Scientist: The target is a pectinesterase from Bacillus.

Target sequence: MSGDRAVFKQIRVLGYQDTLYATGTGRQYYENCYIEGTVDFIFGSATAVFKRAEIKSLGNGYITAASTTEAQSYGYVFMDSTLKKGTAAAQSVYLGRPWRPHSAVTFLHTKMDDHVKAEGWHNWDNRDNERTARYKEFGSTGAGSSPANRKMVNHFNPK

Starting binder: EFKYVVYYRRGGVIVKSVIILPDIKDEEESRRIVELLVKNAASFPPQELDRIELNGEVVYEVKR

Co-folded model of the target and the binder:
Amino acid sequence: MSGDRAVFKQIRVLGYQDTLYATGTGRQYYENCYIEGTVDFIFGSATAVFKRAEIKSLGNGYITAASTTEAQSYGYVFMDSTLKKGTAAAQSVYLGRPWRPHSAVTFLHTKMDDHVKAEGWHNWDNRDNERTARYKEFGSTGAGSSPANRKMVNHFNPK
Amino acid sequence: EFKYVVYYRRGGVIVKSVIILPDIKDEEESRRIVELLVKNAASFPPQELDRIELNGEVVYEVKR
Repeated sequence: MSGDRAVFKQIRVLGYQDTLYATGTGRQYYENCYIEGTVDFIFGSATAVFKRAEIKSLGNGYITAASTTEAQSYGYVFMDSTLKKGTAAAQSVYLGRPWRPHSAVTFLHTKMDDHVKAEGWHNWDNRDNERTARYKEFGSTGAGSSPANRKMVNHFNPK
Repeated sequence: EFKYVVYYRRGGVIVKSVIILPDIKDEEESRRIVELLVKNAASFPPQELDRIELNGEVVYEVKR
């Protein structure tokens, strides 16, 4: 069975906890989409690109909960997107937390409102995740951009 | 626009996710979307799919 490549354009996905289950082994593309939620609201194992997406937080929580496997080179990639403060309070929202070891999330050229916590990432109460998570950022802007204060973004396995 | 509402049972509580598409070519594409939503729900066992509505009408329902 060949892999499925799903392309979603201009869709809106609304929920609270666990809003969009982006999972499986295929590649998914979300372009000009709107996604809102609170806790772990983009979650799963897919390699998924979110381009020019508006990602709105409705309260305290976690934007992503990726379960990317070690064999996958990429998990979730957000590019040219915006993390919007909906009804969430300032400094109340994590960029994500790893549902499984080796989870991968990358933000590229993404504007972040002030609801995004400076530390960025949460370890899901498991210090081992700090060794295996693959969290990266490049070109973040906005009041929620705090690259110097991020946790978990520079740990790597040994050479 | 085409509003799909997916109802799940999670720990004895009904929760929902809403997916809104601006455009659908035809009825066949709508059936493929429903199939995708069903398959997606089945891949996350902690939640049990209850039903899917399209613009207020039930288009898929789990049988007992």

Every structure and every effect on binding here comes from computation, not experiment.

The first candidate is S17->L + F44->E. The binder's S17 hydrogen-bonds to the backbone of target T19, and its F44 packs against target Y21, F43 and W99. Is predicted binding lower or higher?

Colleague: Essentially the same, so neither replacement is kept. L17 rests on target V13 and T19. E44 loses F43 but still touches W99 and Y21, now hydrogen-bonding to the latter. Gains and losses may cancel.

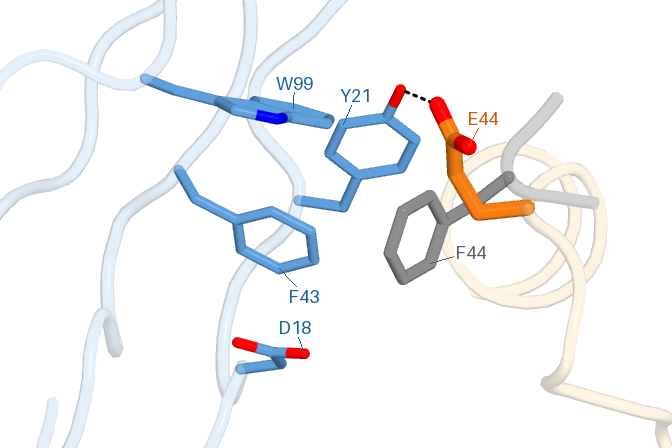
F44->E near target Y21, F43 and W99, with the old side chain gray, the new one orange and target residues blue. In every panel, a dashed line is a polar contact in that particular model; a bond that most other predictions lack is treated as absent in the text.

Scientist: Binder R10 forms a salt bridge with target D18. Is R10->I + S17->N predicted to be favourable?

Colleague: No, unfavourable. N17 keeps the hydrogen bond to T19 and packs there too, but I10 has no lasting contact. The lost charge pair is a plausible cause, though the replacements are not separated.

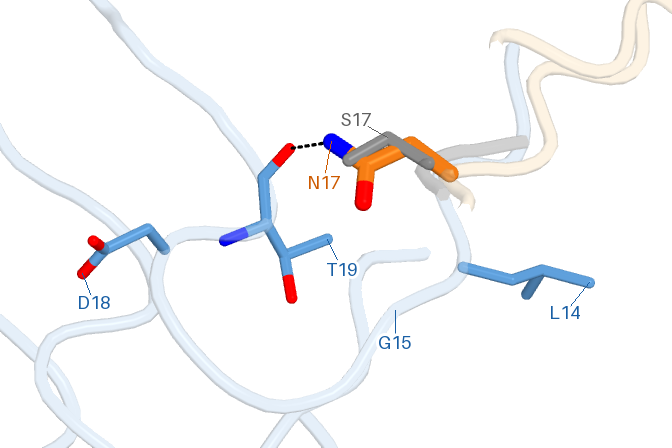
S17->N near target L14, G15, D18 and T19.

Scientist: Binder I20, in the second strand, pairs backbones with target R12 and packs against it. Would I20->V make modelled binding worse or better?

Colleague: Worse. Valine makes the same contacts, so they don't explain the drop. The shorter side chain may simply bury less surface.

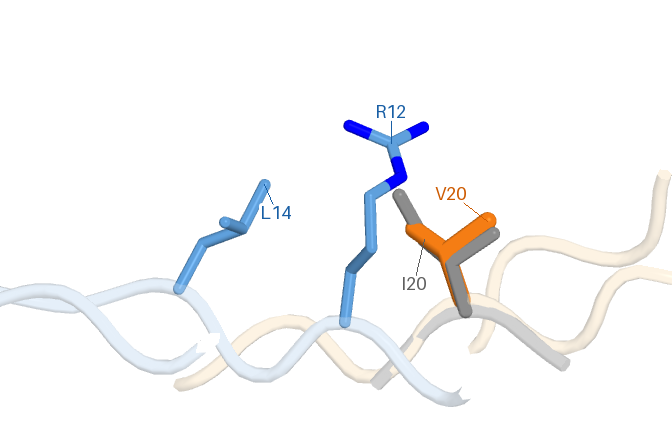
I20->V near target R12 and L14.

Scientist: Does S17->T, at the serine bonded to T19's backbone, leave the target more firmly bound in the prediction?

Colleague: Yes, more firmly, and this becomes the working design. T17 packs against T19 in place of the hydrogen bond. Threonine's branched side chain suits strands, which may help it sit there.

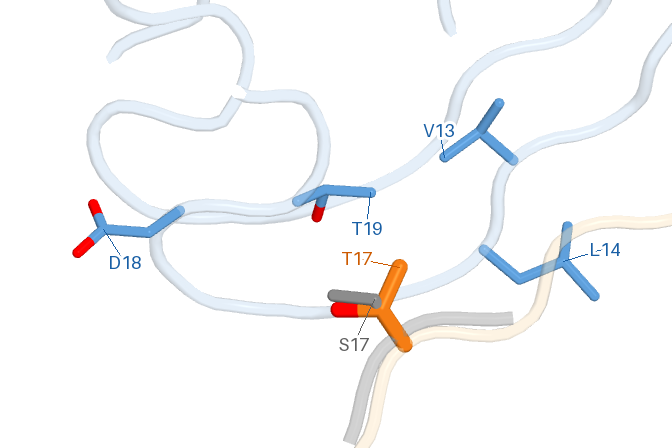
S17->T near target V13, L14, D18 and T19.

Scientist: R10 still pairs with target D18, and F44 lies against the target's aromatic cluster. With R10->N + F44->I, would predicted binding remain the same?

Colleague: No, it would fall sharply. N10 makes no steady contact, and I44 reaches Y21 and F43 but not W99. Either loss could matter.

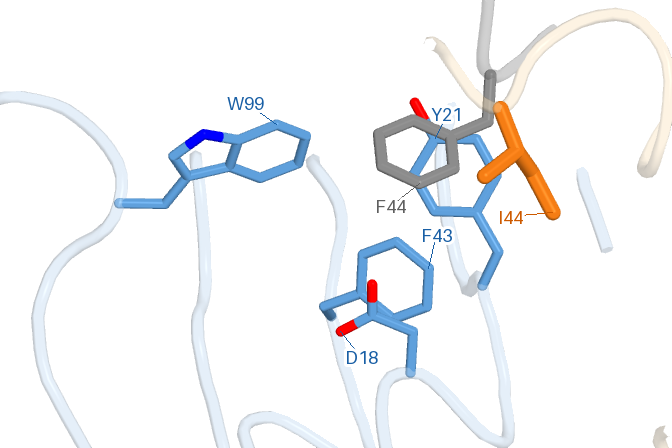
F44->I near target D18, Y21, F43 and W99.

Scientist: Binder L21 packs on target I11, while I33, in the helix, has no steady partner. Is computed binding lower or higher after L21->I + I33->N?

Colleague: Higher, and both join the working design. I21 stays on I11, while N33 packs against target A6 and F8 and hydrogen-bonds to V7's backbone. That new anchor may outweigh the loss of binder L36's contact with F8 and of the bonds from N40 and S43 to target Y21. Isoleucine's preference for strands could also contribute.

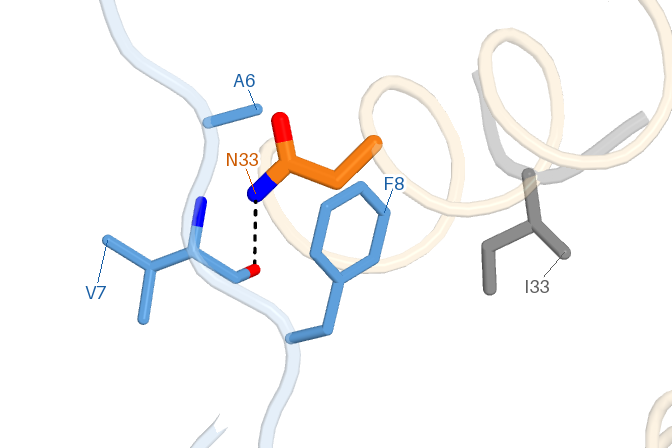
I33->N near target A6, V7 and F8, with the old binder superimposed on the new pose.

Scientist: Is N33->E + F44->D, altering that anchor and the ring on the aromatic cluster, a favourable change in the model?

Colleague: No, unfavourable. E33 retains only F8. D44 hydrogen-bonds to Y21 but loses F43 and W99. Small acidic or charged groups probably suit these largely nonpolar surfaces poorly, despite some contacts gained elsewhere.

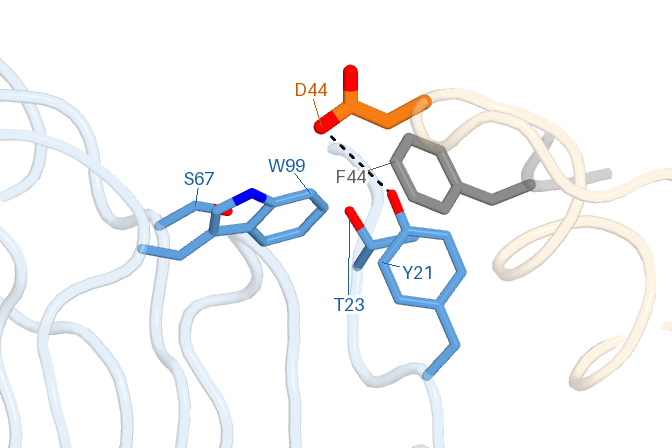
F44->D near target Y21, T23, S67 and W99, with the old binder superimposed on the new pose.

Scientist: Binder N40 now only grazes target Y21 and T23. Would N40->Q make predicted binding worse or better?

Colleague: Worse. Yet Q40 hydrogen-bonds to the backbones of Y21 and T23 and to target Q28 and Y30, and packs on Y21 and A22. The contacts don't account for the result; burying a polar group may cost more than it returns in this pose.

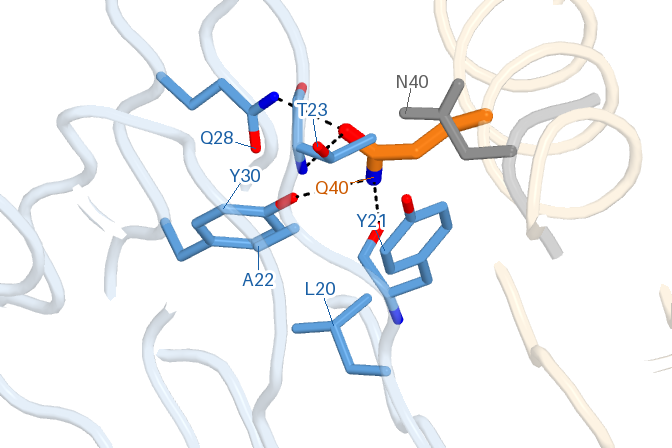
N40->Q near target L20, Y21, A22, T23, Q28 and Y30.

Scientist: Binder V18 pairs backbones with target L14 and packs against it, and F44 sits on its aromatic partners. Is V18->N + F44->Y expected to hold the target more firmly?

Colleague: No, less firmly, although both keep their contacts. Asparagine is a poorer strand former than valine, and tyrosine brings a hydroxyl to accommodate, so either might be responsible.

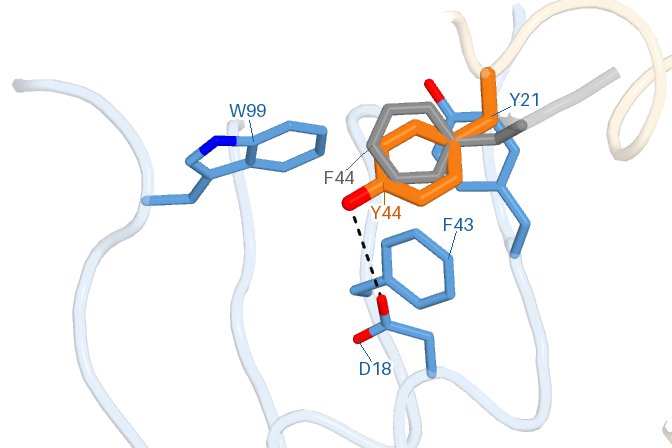
F44->Y near target D18, Y21, F43 and W99.

Scientist: R10 now just brushes target Q17 and D18. If R10->D were the only difference, would predicted binding remain the same?

Colleague: No, it would drop greatly. D10 finds no stable partner, and its negative charge may be repelled by D18. Every candidate lacking this arginine has fared worse, suggesting its charge matters even with little contact.

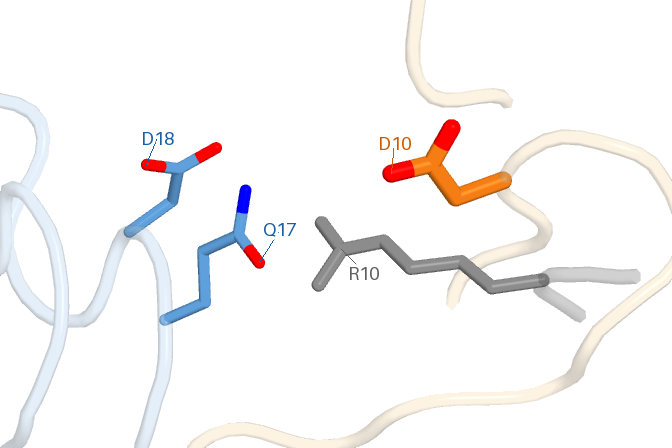
R10->D near target Q17 and D18.

Scientist: N33 holds target A6, V7 and F8, and N40 is barely in contact. Is modelled binding lower or higher after N33->L + N40->Q?

Colleague: Lower. L33 loses hold of the target, and Q40 bonds only to Y21's backbone. Leucine cannot make asparagine's side-chain hydrogen bonds, but Q40 alone is also unfavourable, so the blame is uncertain.

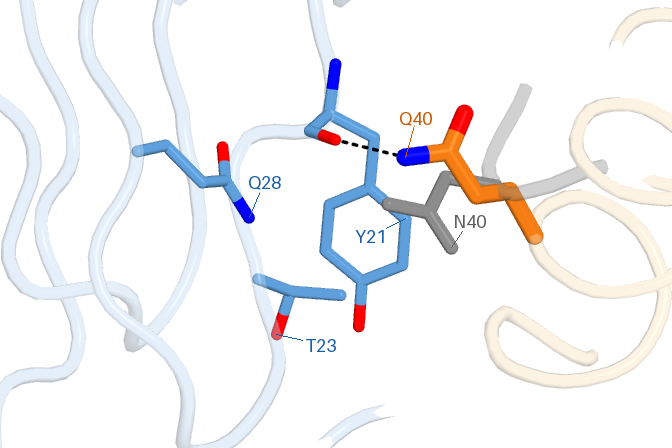
N40->Q near target Y21, T23 and Q28.

Scientist: Binder P22 packs on target Q10 and I11, and binder L37 on F8. Is P22->S + L37->D predicted to be favourable?

Colleague: No, strongly unfavourable. The binder cannot be placed reliably, so its new contacts are unknown. A charge driven into a hydrophobic patch is a likely problem, though the serine may contribute.

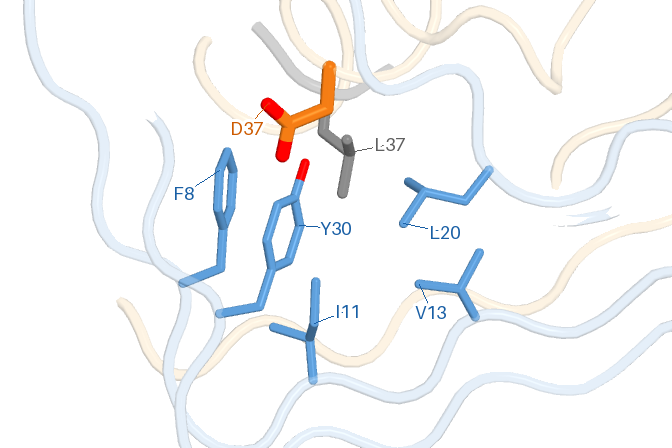
L37->D near target F8, I11, V13, L20 and Y30, with the candidate superimposed on the earlier design's pose.

Scientist: Binder R32, in the helix, has no consistent contact with the target. Would R32->L make computed binding worse or better?

Colleague: Worse. L32 has none either, so contacts offer no explanation. The arginine might support the binder's own fold or charge balance.

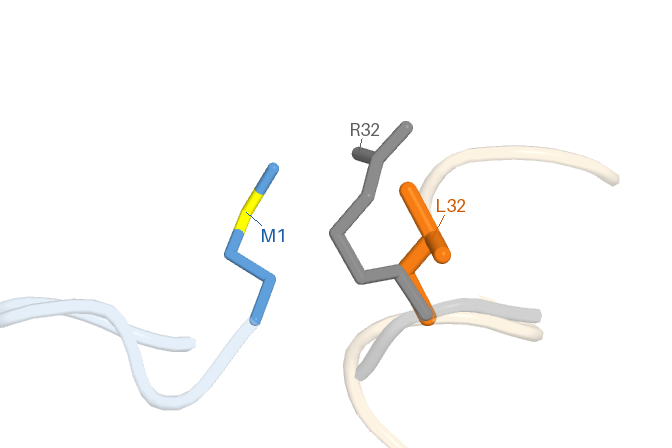
R32->L, with target M1 drawn.

Scientist: Binder I19 lightly touches target R12 and V13, and I21 packs on I11. Does I19->V + I21->L give a firmer predicted hold?

Colleague: No, a weaker one, with unchanged contacts. Isoleucine's combination of bulk and branching may suit this strand, but neither position is isolated.

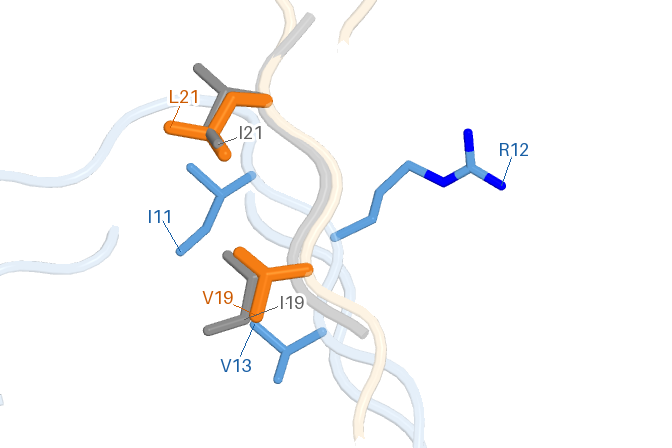
I19->V + I21->L near target I11, R12 and V13.

Scientist: T17 packs on target T19. With T17->V alone, would predicted binding remain the same?

Colleague: Yes, about the same, and the working design keeps threonine. The similarly shaped valine also packs on T19, suggesting that shape matters more here than the hydroxyl.

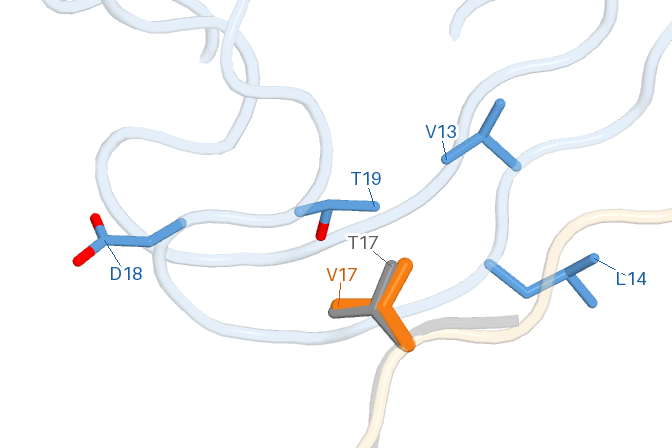
T17->V near target V13, L14, D18 and T19.

Scientist: P22 rests on target Q10 and I11, and N40 skims Y21 and T23. Is predicted binding lower or higher after P22->L + N40->Q?

Colleague: Higher, and both are kept. L22 packs on I11. Q40 hydrogen-bonds to Q28 and the backbones of Y21 and T23, and packs on Y21 and A22. The pose shifts: binder I19 and I21 now pair with target L14 and R12, K16 bonds to D18's backbone, and T17 and V18 lose their contacts. Removing proline, which lacks a backbone NH, may let the strand realign. Since Q40 alone is unfavourable, the gain seems to need L22, by itself or in partnership.

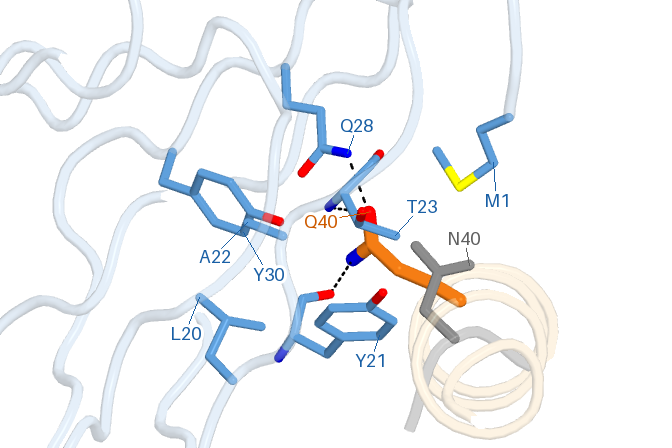
N40->Q near target L20, Y21, A22, T23, Q28 and Y30.

Scientist: Which design is best overall?

Colleague: That one, carrying S17->T + L21->I + P22->L + I33->N + N40->Q. Its modelled interface is confident, and it is predicted to bind far better than the start.

Final binder: EFKYVVYYRRGGVIVKTVIIILDIKDEEESRRNVELLVKQAASFPPQELDRIELNGEVVYEVKR

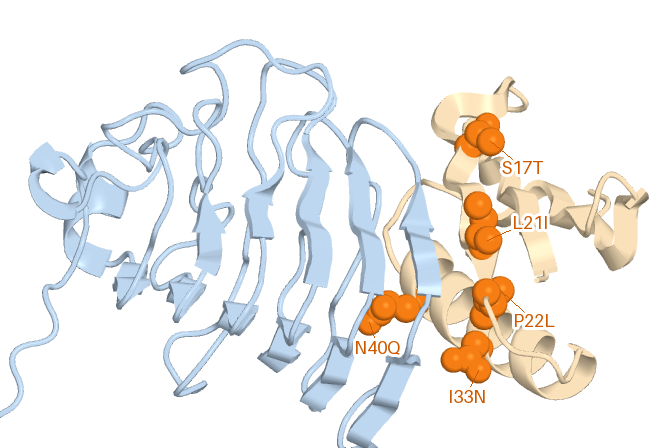
The final complex, with the target pale blue, the binder pale orange and side chains differing from the start as orange spheres.

Scientist: What does this target want from a binder?

Colleague: The predictions favor a strand that pairs with the backbone of target R12 and L14, with isoleucines at binder 19 to 21 and leucine at 22 against target I11. Binder E1 and D23 supply acidic partners for R12. A branched residue at 17 helps in the earlier pose.

On the helix, they favor asparagine at 33 and leucines at 36 and 37 around target F8. Glutamine at 40 reaches the target's Y21 to T23 loop, but appears in an improved design only alongside L22. Phenylalanine at 44 covers target Y21, F43 and W99, though it is never replaced alone.

They argue against an acid at binder 10, probably also at 37, and against trimming I20 or swapping R32 for leucine. Extra hydrogen bonds alone do not guarantee better predicted binding.